Tuning a minibinder against a Rhodobacterales phospholipase

The target is a phospholipase from Rhodobacterales, possibly one domain of it: MTRPDLCLPVLLLLAAAPATAEGWADQLSRRVELPAHGRLAEIRAAPGTALAPFTTDGCSGGMSSLWSFTAERYPGFAEAHGGVPPWEDCCVTHDRAYHAAGPDPAPEASYDARLDADRALRACVRATTDARDAILAAEYGLSQEQIRGIYSAIAEAMFQAVRLGGGPCTGLPWRWGYGFPQCWELVGD

The starting design is a 67-residue minibinder: QRPFTPEEYQEIAREAREHYKDDPEGMKRFARRLYLAVLSNEPDGDSEAAKAGRRAVRDLFAIASSR

Predicted starting complex, target first:
């Protein structure tokens, strides 16, 4: 019978340590979304399928509720922005990614490209304050930090909205891969 | 094509229940994600897989709301 060896138990524990808990929630969410990316990959590979010309409504669709909420809560803010959100270009860039669904149709790569596009949207919206926070702070009687907090909250809300509603194959006009045909034949073929 | 069987939806719900057992708001967020996944995966809303997916969603919301 061998002596107790603390090195063996420690090495076994380290070798048996799985991916951390922070990755598990993402793994479960990825698991439930991946079949739709697989279906989109089939659509993209189908003979005769072509990517439609790019179209965009800017921040319209699912993100228009966030703009309306902001305009209602801060009416002088909406007037100062001339009726379009200051992050309009962020939305157009996000729509370009969603339209084409990234360069690699493989389901894991497609999922990652959607996540990357959504993170880029959030970062872009947050960065919109970089030229404006002092001017807006003076206009609204708020600190620059408070203005950055408002834009960060808007960016986070937009991120959560597209994480929830932007997946492939939902049938929605702003779905991941909207430049390709719908994933299903609708009733009425 | 059907990406999950009814049994697989039940397995997913069981995994989510365990992972979020002390996080009812996380469980609700996942339930909303699973609902949209059922819509995306199951074009025939009357299929056994679609029904199982919706039951899984309902059960997660019920569990999360009981805390």
């Amino acid at each position: 019978m061998t002596r107790p060896d603390l090195c063996l138990p420690v090495l076994l524990l380290l070798a048996a340590a799985p991916a951390t808990a922070e990755g598990w929630a993402d793994q479960l969410s990825r698991r439930v979304e991946l079949p739709a990316h697989g279906r989109l990959a089939e659509i993209r590979a189908a003979p005769g399928t072509a990517l439609a010309p790019f179209t965009t409504d800017g921040c319209s669709g699912g993100m228009s509720s966030l703009w309306s909420f902001t305009a209602e809560r801060y009416p002088g803010f909406a007037e100062a922005h001339g009726g379009v959100p200051p992050w309009e270009d962020c939305c157009v860039t996000h729509d370009r990614a969603y339209h084409a669904a990234g360069p690699d149709p493989a389901p894991e790569a497609s999922y990652d490209a959607r996540l990357d596009a959504d993170r880029a949207l959030r970062a872009c919206v947050r960065a919109t304050t970089d030229a404006r926070d002092a001017i807006l702070a003076a206009e609204y009687g708020l600190s620059q930090e408070q203005i950055r907090g408002i834009y960060s909250a808007i960016a986070e809300a937009m991120f959560q909205a597209v994480r929830l509603g932007g997946g492939p194959c939902t049938g929605l006009p702003w779905r991941w891969g909207y430049g390709f045909p719908q994933c299903w034949e609708l009733v009425g073929d | 094509q059907r990406p999950f069987t009814p049994e697989e939806y039940q397995e997913i719900a069981r995994e989510a229940r365990e992972h979020y057992k002390d996080d009812p708001e996380g469980m609700k967020r996942f339930a909303r994600r699973l609902y949209l996944a059922v819509l995306s995966n199951e074009p025939d809303g009357d299929s056994e897989a679609a029904k199982a997916g919706r039951r899984a969603v309902r059960d997660l919301f019920a569990i999360a709301s009981s805390r």

The site on the target combines a helical stretch, including W24, L28, R31, V32 and P35, with a patch formed by L164 and the loop residues P168, C169, T170 and W184. The binder faces it with two helices and adjoining loops. Every structure here, and every gain, loss or tie, is estimated by computation rather than measured. Each trial is compared with the working design, the best so far, which at first is the starting design. Changes are always to the binder.

Q: What follows from F to Y at position 4, H to K at 19 and S to E at 40? F4 packs on target R31, V32 and P35, and H19 on W24 and A25. S40 touches target C169, hydrogen-bonds to the P168 backbone, and bonds through its own backbone to W184.

A: Predicted binding is reduced. Y4 adds a hydrogen bond to the target R31 backbone, K19 trades A25 for L28, and E40 bonds to the C169 backbone instead of P168. New contacts do not guarantee a gain, and no single change can be blamed.

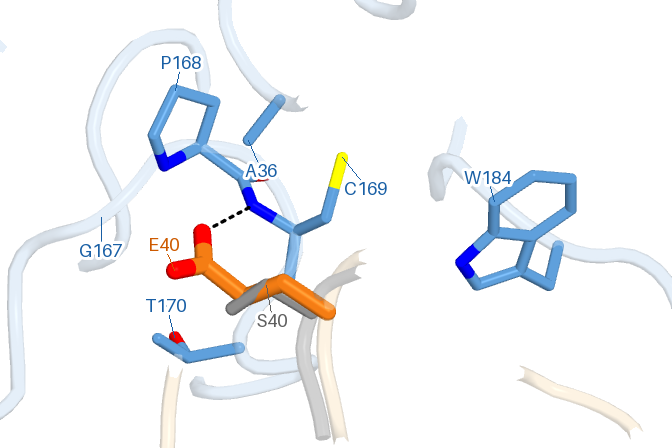
S to E at 40 near target P168, C169 and W184, with the old side chain gray, the new one orange and target residues blue. Each close-up shows one of several predicted models, with close polar atoms joined by dashes; a bond that most other predictions lack is treated as absent in the text.

Q: What about E to R at 15, F to L at 30 and A to Q at 37? E15 packs on target W24 and forms a salt bridge with R31, F30 touches L28 and V32, and A37 touches V32.

A: Predicted affinity decreases sharply, and the model cannot place the binder reliably. Charge repulsion at target R31 is one possible cause.

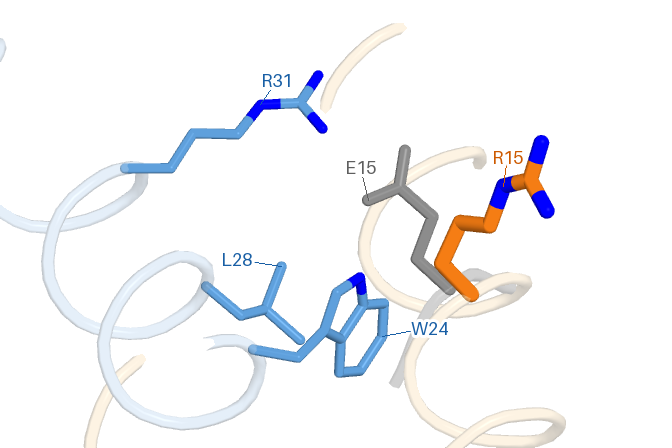
E to R at 15, overlaid on the earlier pose, with target W24, L28 and R31.

Q: Suppose we change I to E at 12, L to E at 34 and S to H at 40? I12 and L34 both rest on target V32, I12 also meets R31, and S40 holds the P168 loop.

A: This is predicted to impair binding severely, leaving no dependable binding arrangement. Burying carboxylates against a valine is probably costly, though the histidine may contribute.

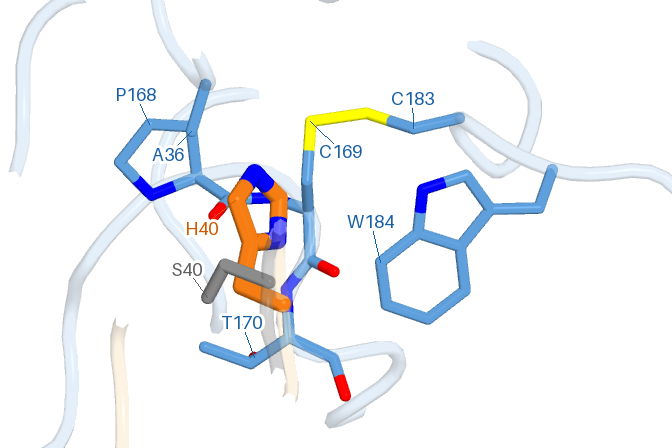
S to H at 40, overlaid on the earlier pose, with target P168, C169 and W184.

Q: How does P to L at 43 fare alone? This loop proline lies against target W184.

A: Predicted binding is reduced. L43 touches target V187 instead, and binder S40 loses its backbone bond to W184. The rigid proline plausibly keeps this corner positioned against the tryptophan.

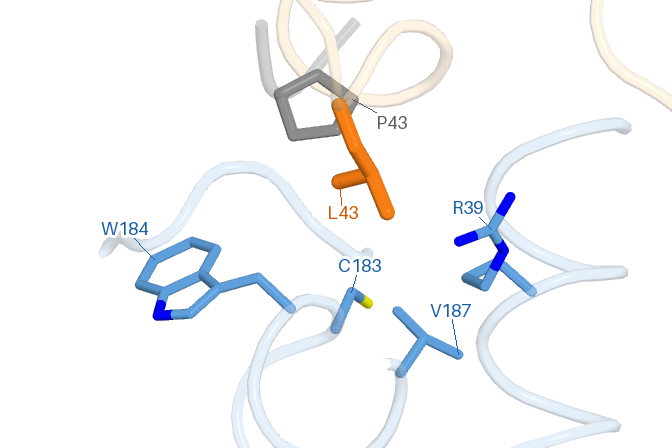
P to L at 43, with target W184 and V187.

Q: What happens with P to F at 3, I to L at 12 and A to Y at 37? P3 grazes target P35, I12 meets R31 and V32, and A37 sits on V32.

A: Predicted affinity decreases greatly, and the binder's placement becomes uncertain. Tyrosine may be too bulky for the alanine's space, but this trial cannot single it out.

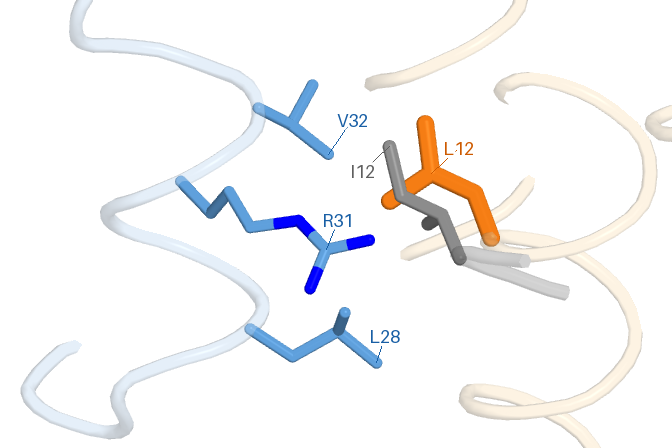
I to L at 12, with target L28, R31 and V32.

Q: And E to S at 11, R to Y at 33 and A to T at 37? E11 forms a salt bridge with target R31, binder R33 lies near the like-charged target R114, and A37 touches V32.

A: The set is predicted to impair binding. Y33 packs on target S29, V32 and L164 and hydrogen-bonds to target S29 and E33, while T37 stays on V32. S11 makes no lasting contact, so the lost salt bridge may outweigh those additions.

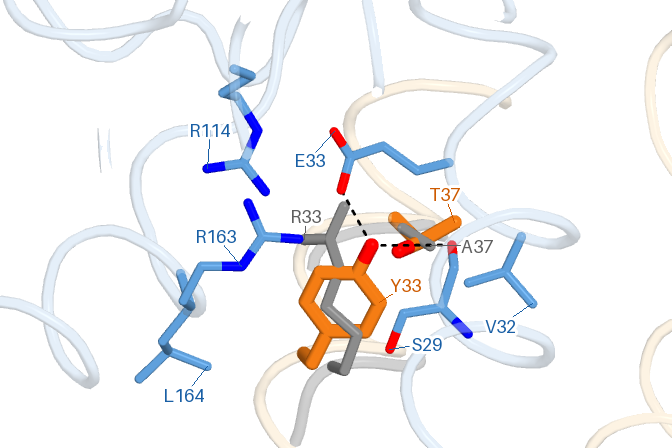
R to Y at 33 and A to T at 37, with target S29, V32, E33 and L164.

Q: What does F to L at 30 do by itself? The ring spans target L28 and V32.

A: Predicted affinity decreases. L30 reaches only L28, and binder S40 shifts its hydrogen bond from target P168 to C169. The smaller side chain likely fills this hydrophobic space less well.

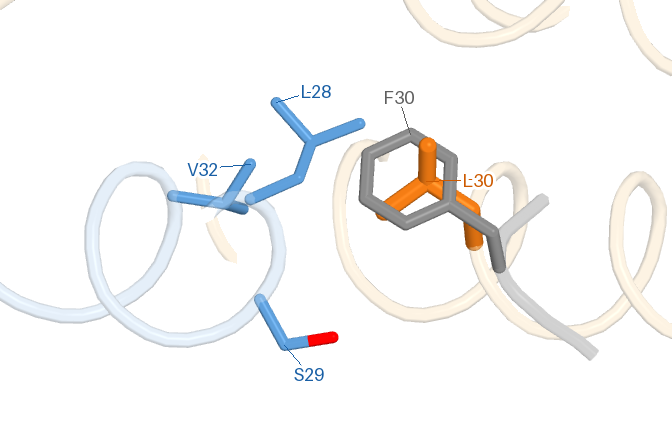
F to L at 30, with target L28, S29 and V32.

Q: Now consider F to G at 4, H to M at 19 and N to M at 41. F4 covers target R31, V32 and P35, H19 touches W24 and A25, and N41 touches P35. Which way does it go?

A: Predicted binding is greatly reduced. M19 adds contact with target L28, and M41 with A36 and W184, but G4 hardly reaches P35 and binder S40 loses its bond to P168. Stripping the side chain from position 4 may be part of the cost.

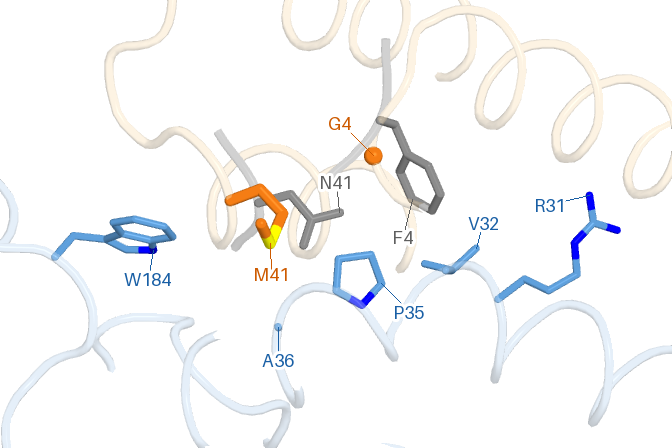
N to M at 41 and F to G at 4, with target V32, P35, A36 and W184.

Q: What of L to G at 39, a helix position without consistent target contact?

A: Predicted binding is essentially unchanged, and the leucine stays. G39 only brushes target W184, so this side chain seems to contribute little.

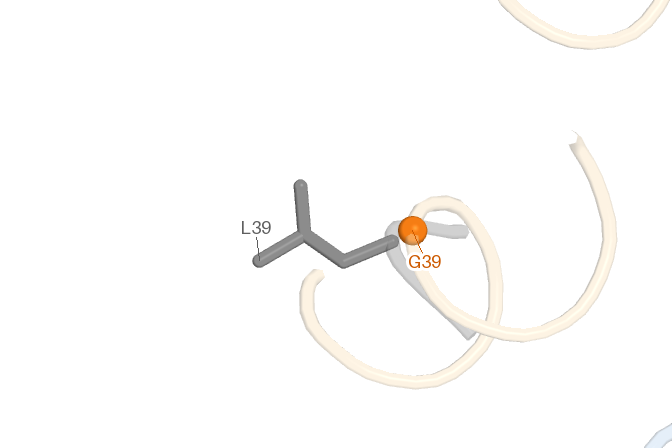
L to G at 39, with no target residue near enough to draw.

Q: What if the only change is S to Q at 40, where serine links target P168, C169 and W184?

A: Predicted affinity decreases steeply. Q40 keeps the P168 bond and the C169 contact but loses the backbone bond to W184. The longer side chain may push the binder's backbone away.

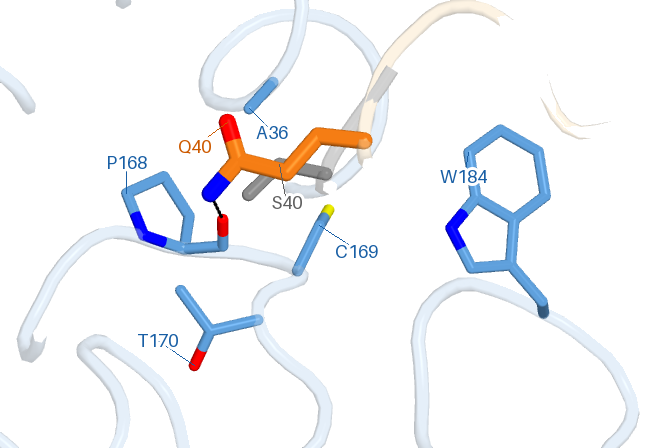
S to Q at 40, with target P168, C169 and W184.

Q: How about Q to N at 1, R to S at 32 and N to D at 41? Q1 has no settled contact, binder R32 skims target L164, and N41 packs on P35.

A: Predicted binding is reduced drastically, with no trustworthy placement of the binder. The contacts do not reveal which change is responsible.

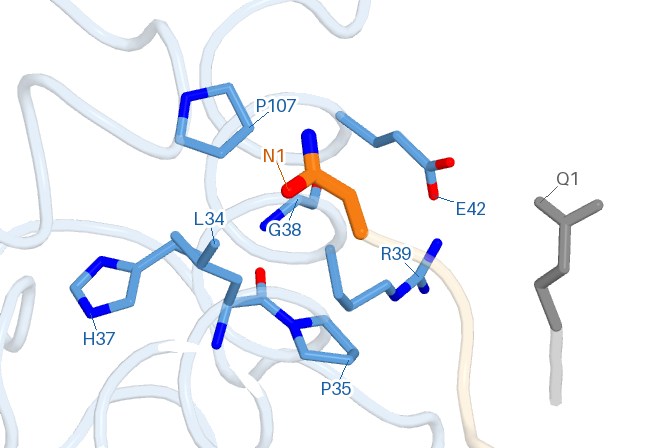
Q to N at 1, overlaid on the earlier pose, with target L34, P35 and P107.

Q: What comes of S to V at 40, replacing the hydroxyl that bonds to target P168?

A: This is predicted to impair binding. V40 packs on target C169 and T170 and keeps the backbone bond to W184, but its side chain cannot hydrogen-bond. Valine and glutamine each lose a different bond, suggesting that serine suits this spot by being both small and polar.

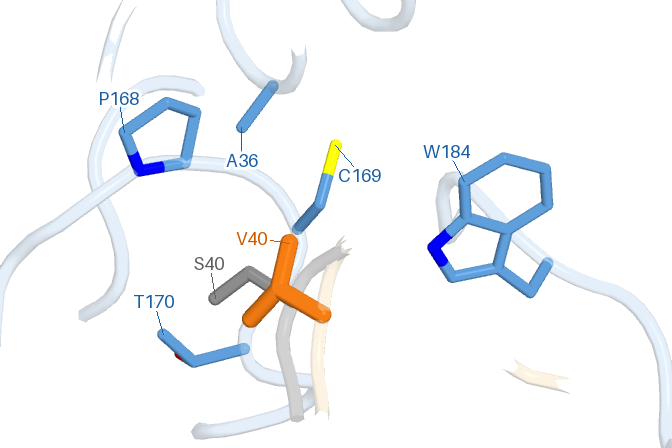
S to V at 40, with target P168, C169, T170 and W184.

Q: And Q to A at 1, where the glutamine has no regular partner?

A: Predicted binding is about the same, so the glutamine remains. A1 touches target P107, but contact from a probably mobile chain end appears to count for little.

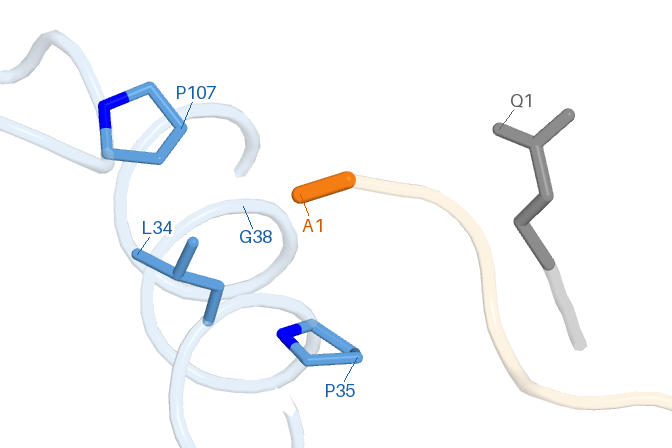
Q to A at 1, with the old binder overlaid on the new pose, near target P35 and P107.

Q: What does E to R at 15 do alone? The glutamate packs on target W24 and pairs with R31.

A: Predicted affinity decreases dramatically. R15 still touches W24, but its salt bridge is gone, and binder E11 and I12 lose their hold on R31 too. A positive charge here likely repels the target arginine from its other partners.

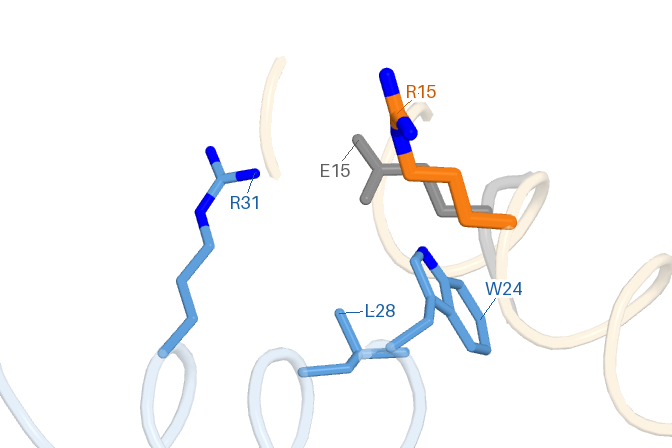
E to R at 15, with target W24, L28 and R31.

Q: What about F to L at 4, where the ring lies across target R31, V32 and P35?

A: Predicted binding is improved, and this becomes the working design. L4 packs only on P35, while binder H19 loses target A25 and F30 loses V32. The contacts do not explain the gain; perhaps leucine fits more easily while keeping hydrophobic contact that glycine cannot supply.

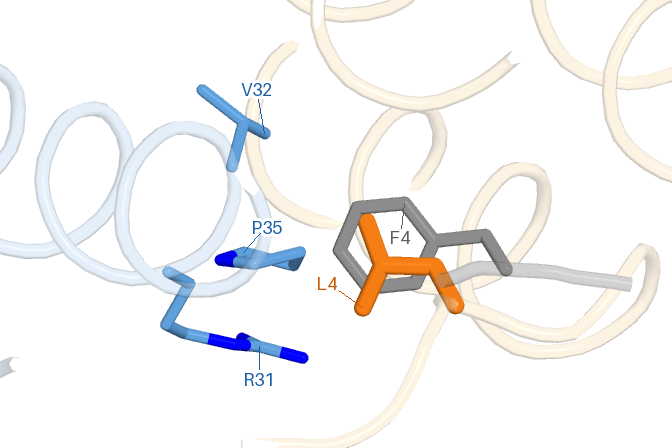
F to L at 4, with target R31, V32 and P35.

Q: With L4 in place, what follows from R to K at 2, H to A at 19 and R to Q at 33? R2 grazes target P35, H19 touches W24, and R33 now hydrogen-bonds to S29.

A: Predicted affinity increases, and all three changes enter the working design. Each new residue keeps its predecessor's contact. Binder E15 gains a hydrogen bond to target W24, E18 packs on W24, and F30 regains V32. Alanine may make room around the tryptophan, and glutamine removes a positive charge near target R114, but the credit belongs to the set.

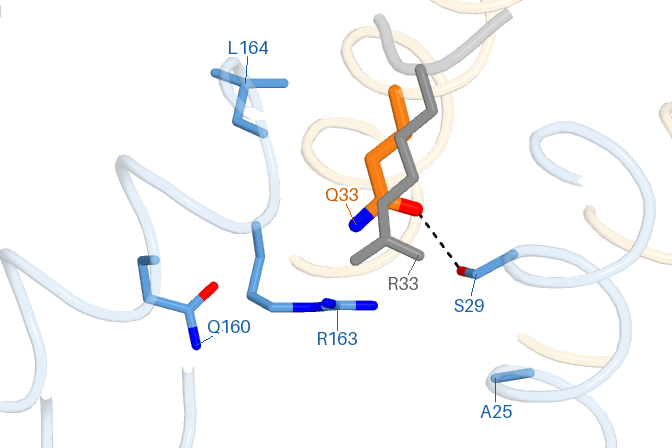
R to Q at 33, with target S29, R163 and L164.

The best design overall carries K2, L4, A19 and Q33. Its interface is modelled with confidence, and its predicted binding is greatly improved over the start: QKPLTPEEYQEIAREAREAYKDDPEGMKRFARQLYLAVLSNEPDGDSEAAKAGRRAVRDLFAIASSR

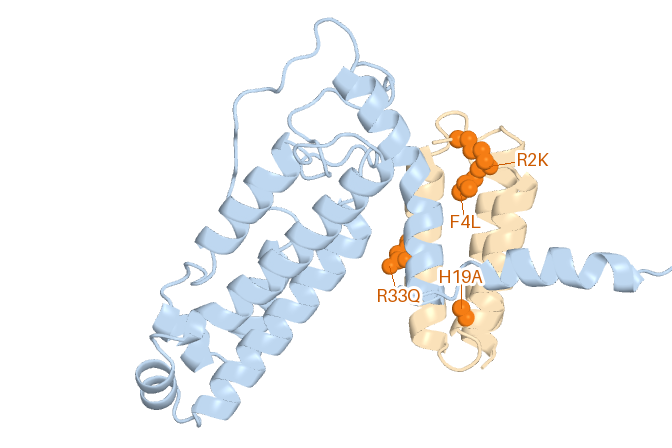
The whole final complex, with the target pale blue, the binder pale orange and side chains that differ from the start as orange spheres.

What does this target want from a binder? The predictions favor acidic residues facing target R31, clearly at binder position 15 and probably at 11. They favor hydrophobic cover for target L28 and V32, with phenylalanine over leucine at 30, supported by I12, L34 and A37. At the target's P168 to W184 loop region they favor a small hydrogen-bonding serine at 40 and proline at 43. Against target P35 they favor leucine over phenylalanine at 4, alongside N41, which ends up bonding to the target backbone at V32 and A36. A small residue at 19 and a neutral polar one at 33 are favored as part of a group, while positions 1 and 39 appear tolerant.

The predictions argue against a positive charge at 15 and against a longer or nonpolar side chain at 40. Charges at 12 and 34 and larger residues at 37 also look risky, although those were only tried alongside other changes.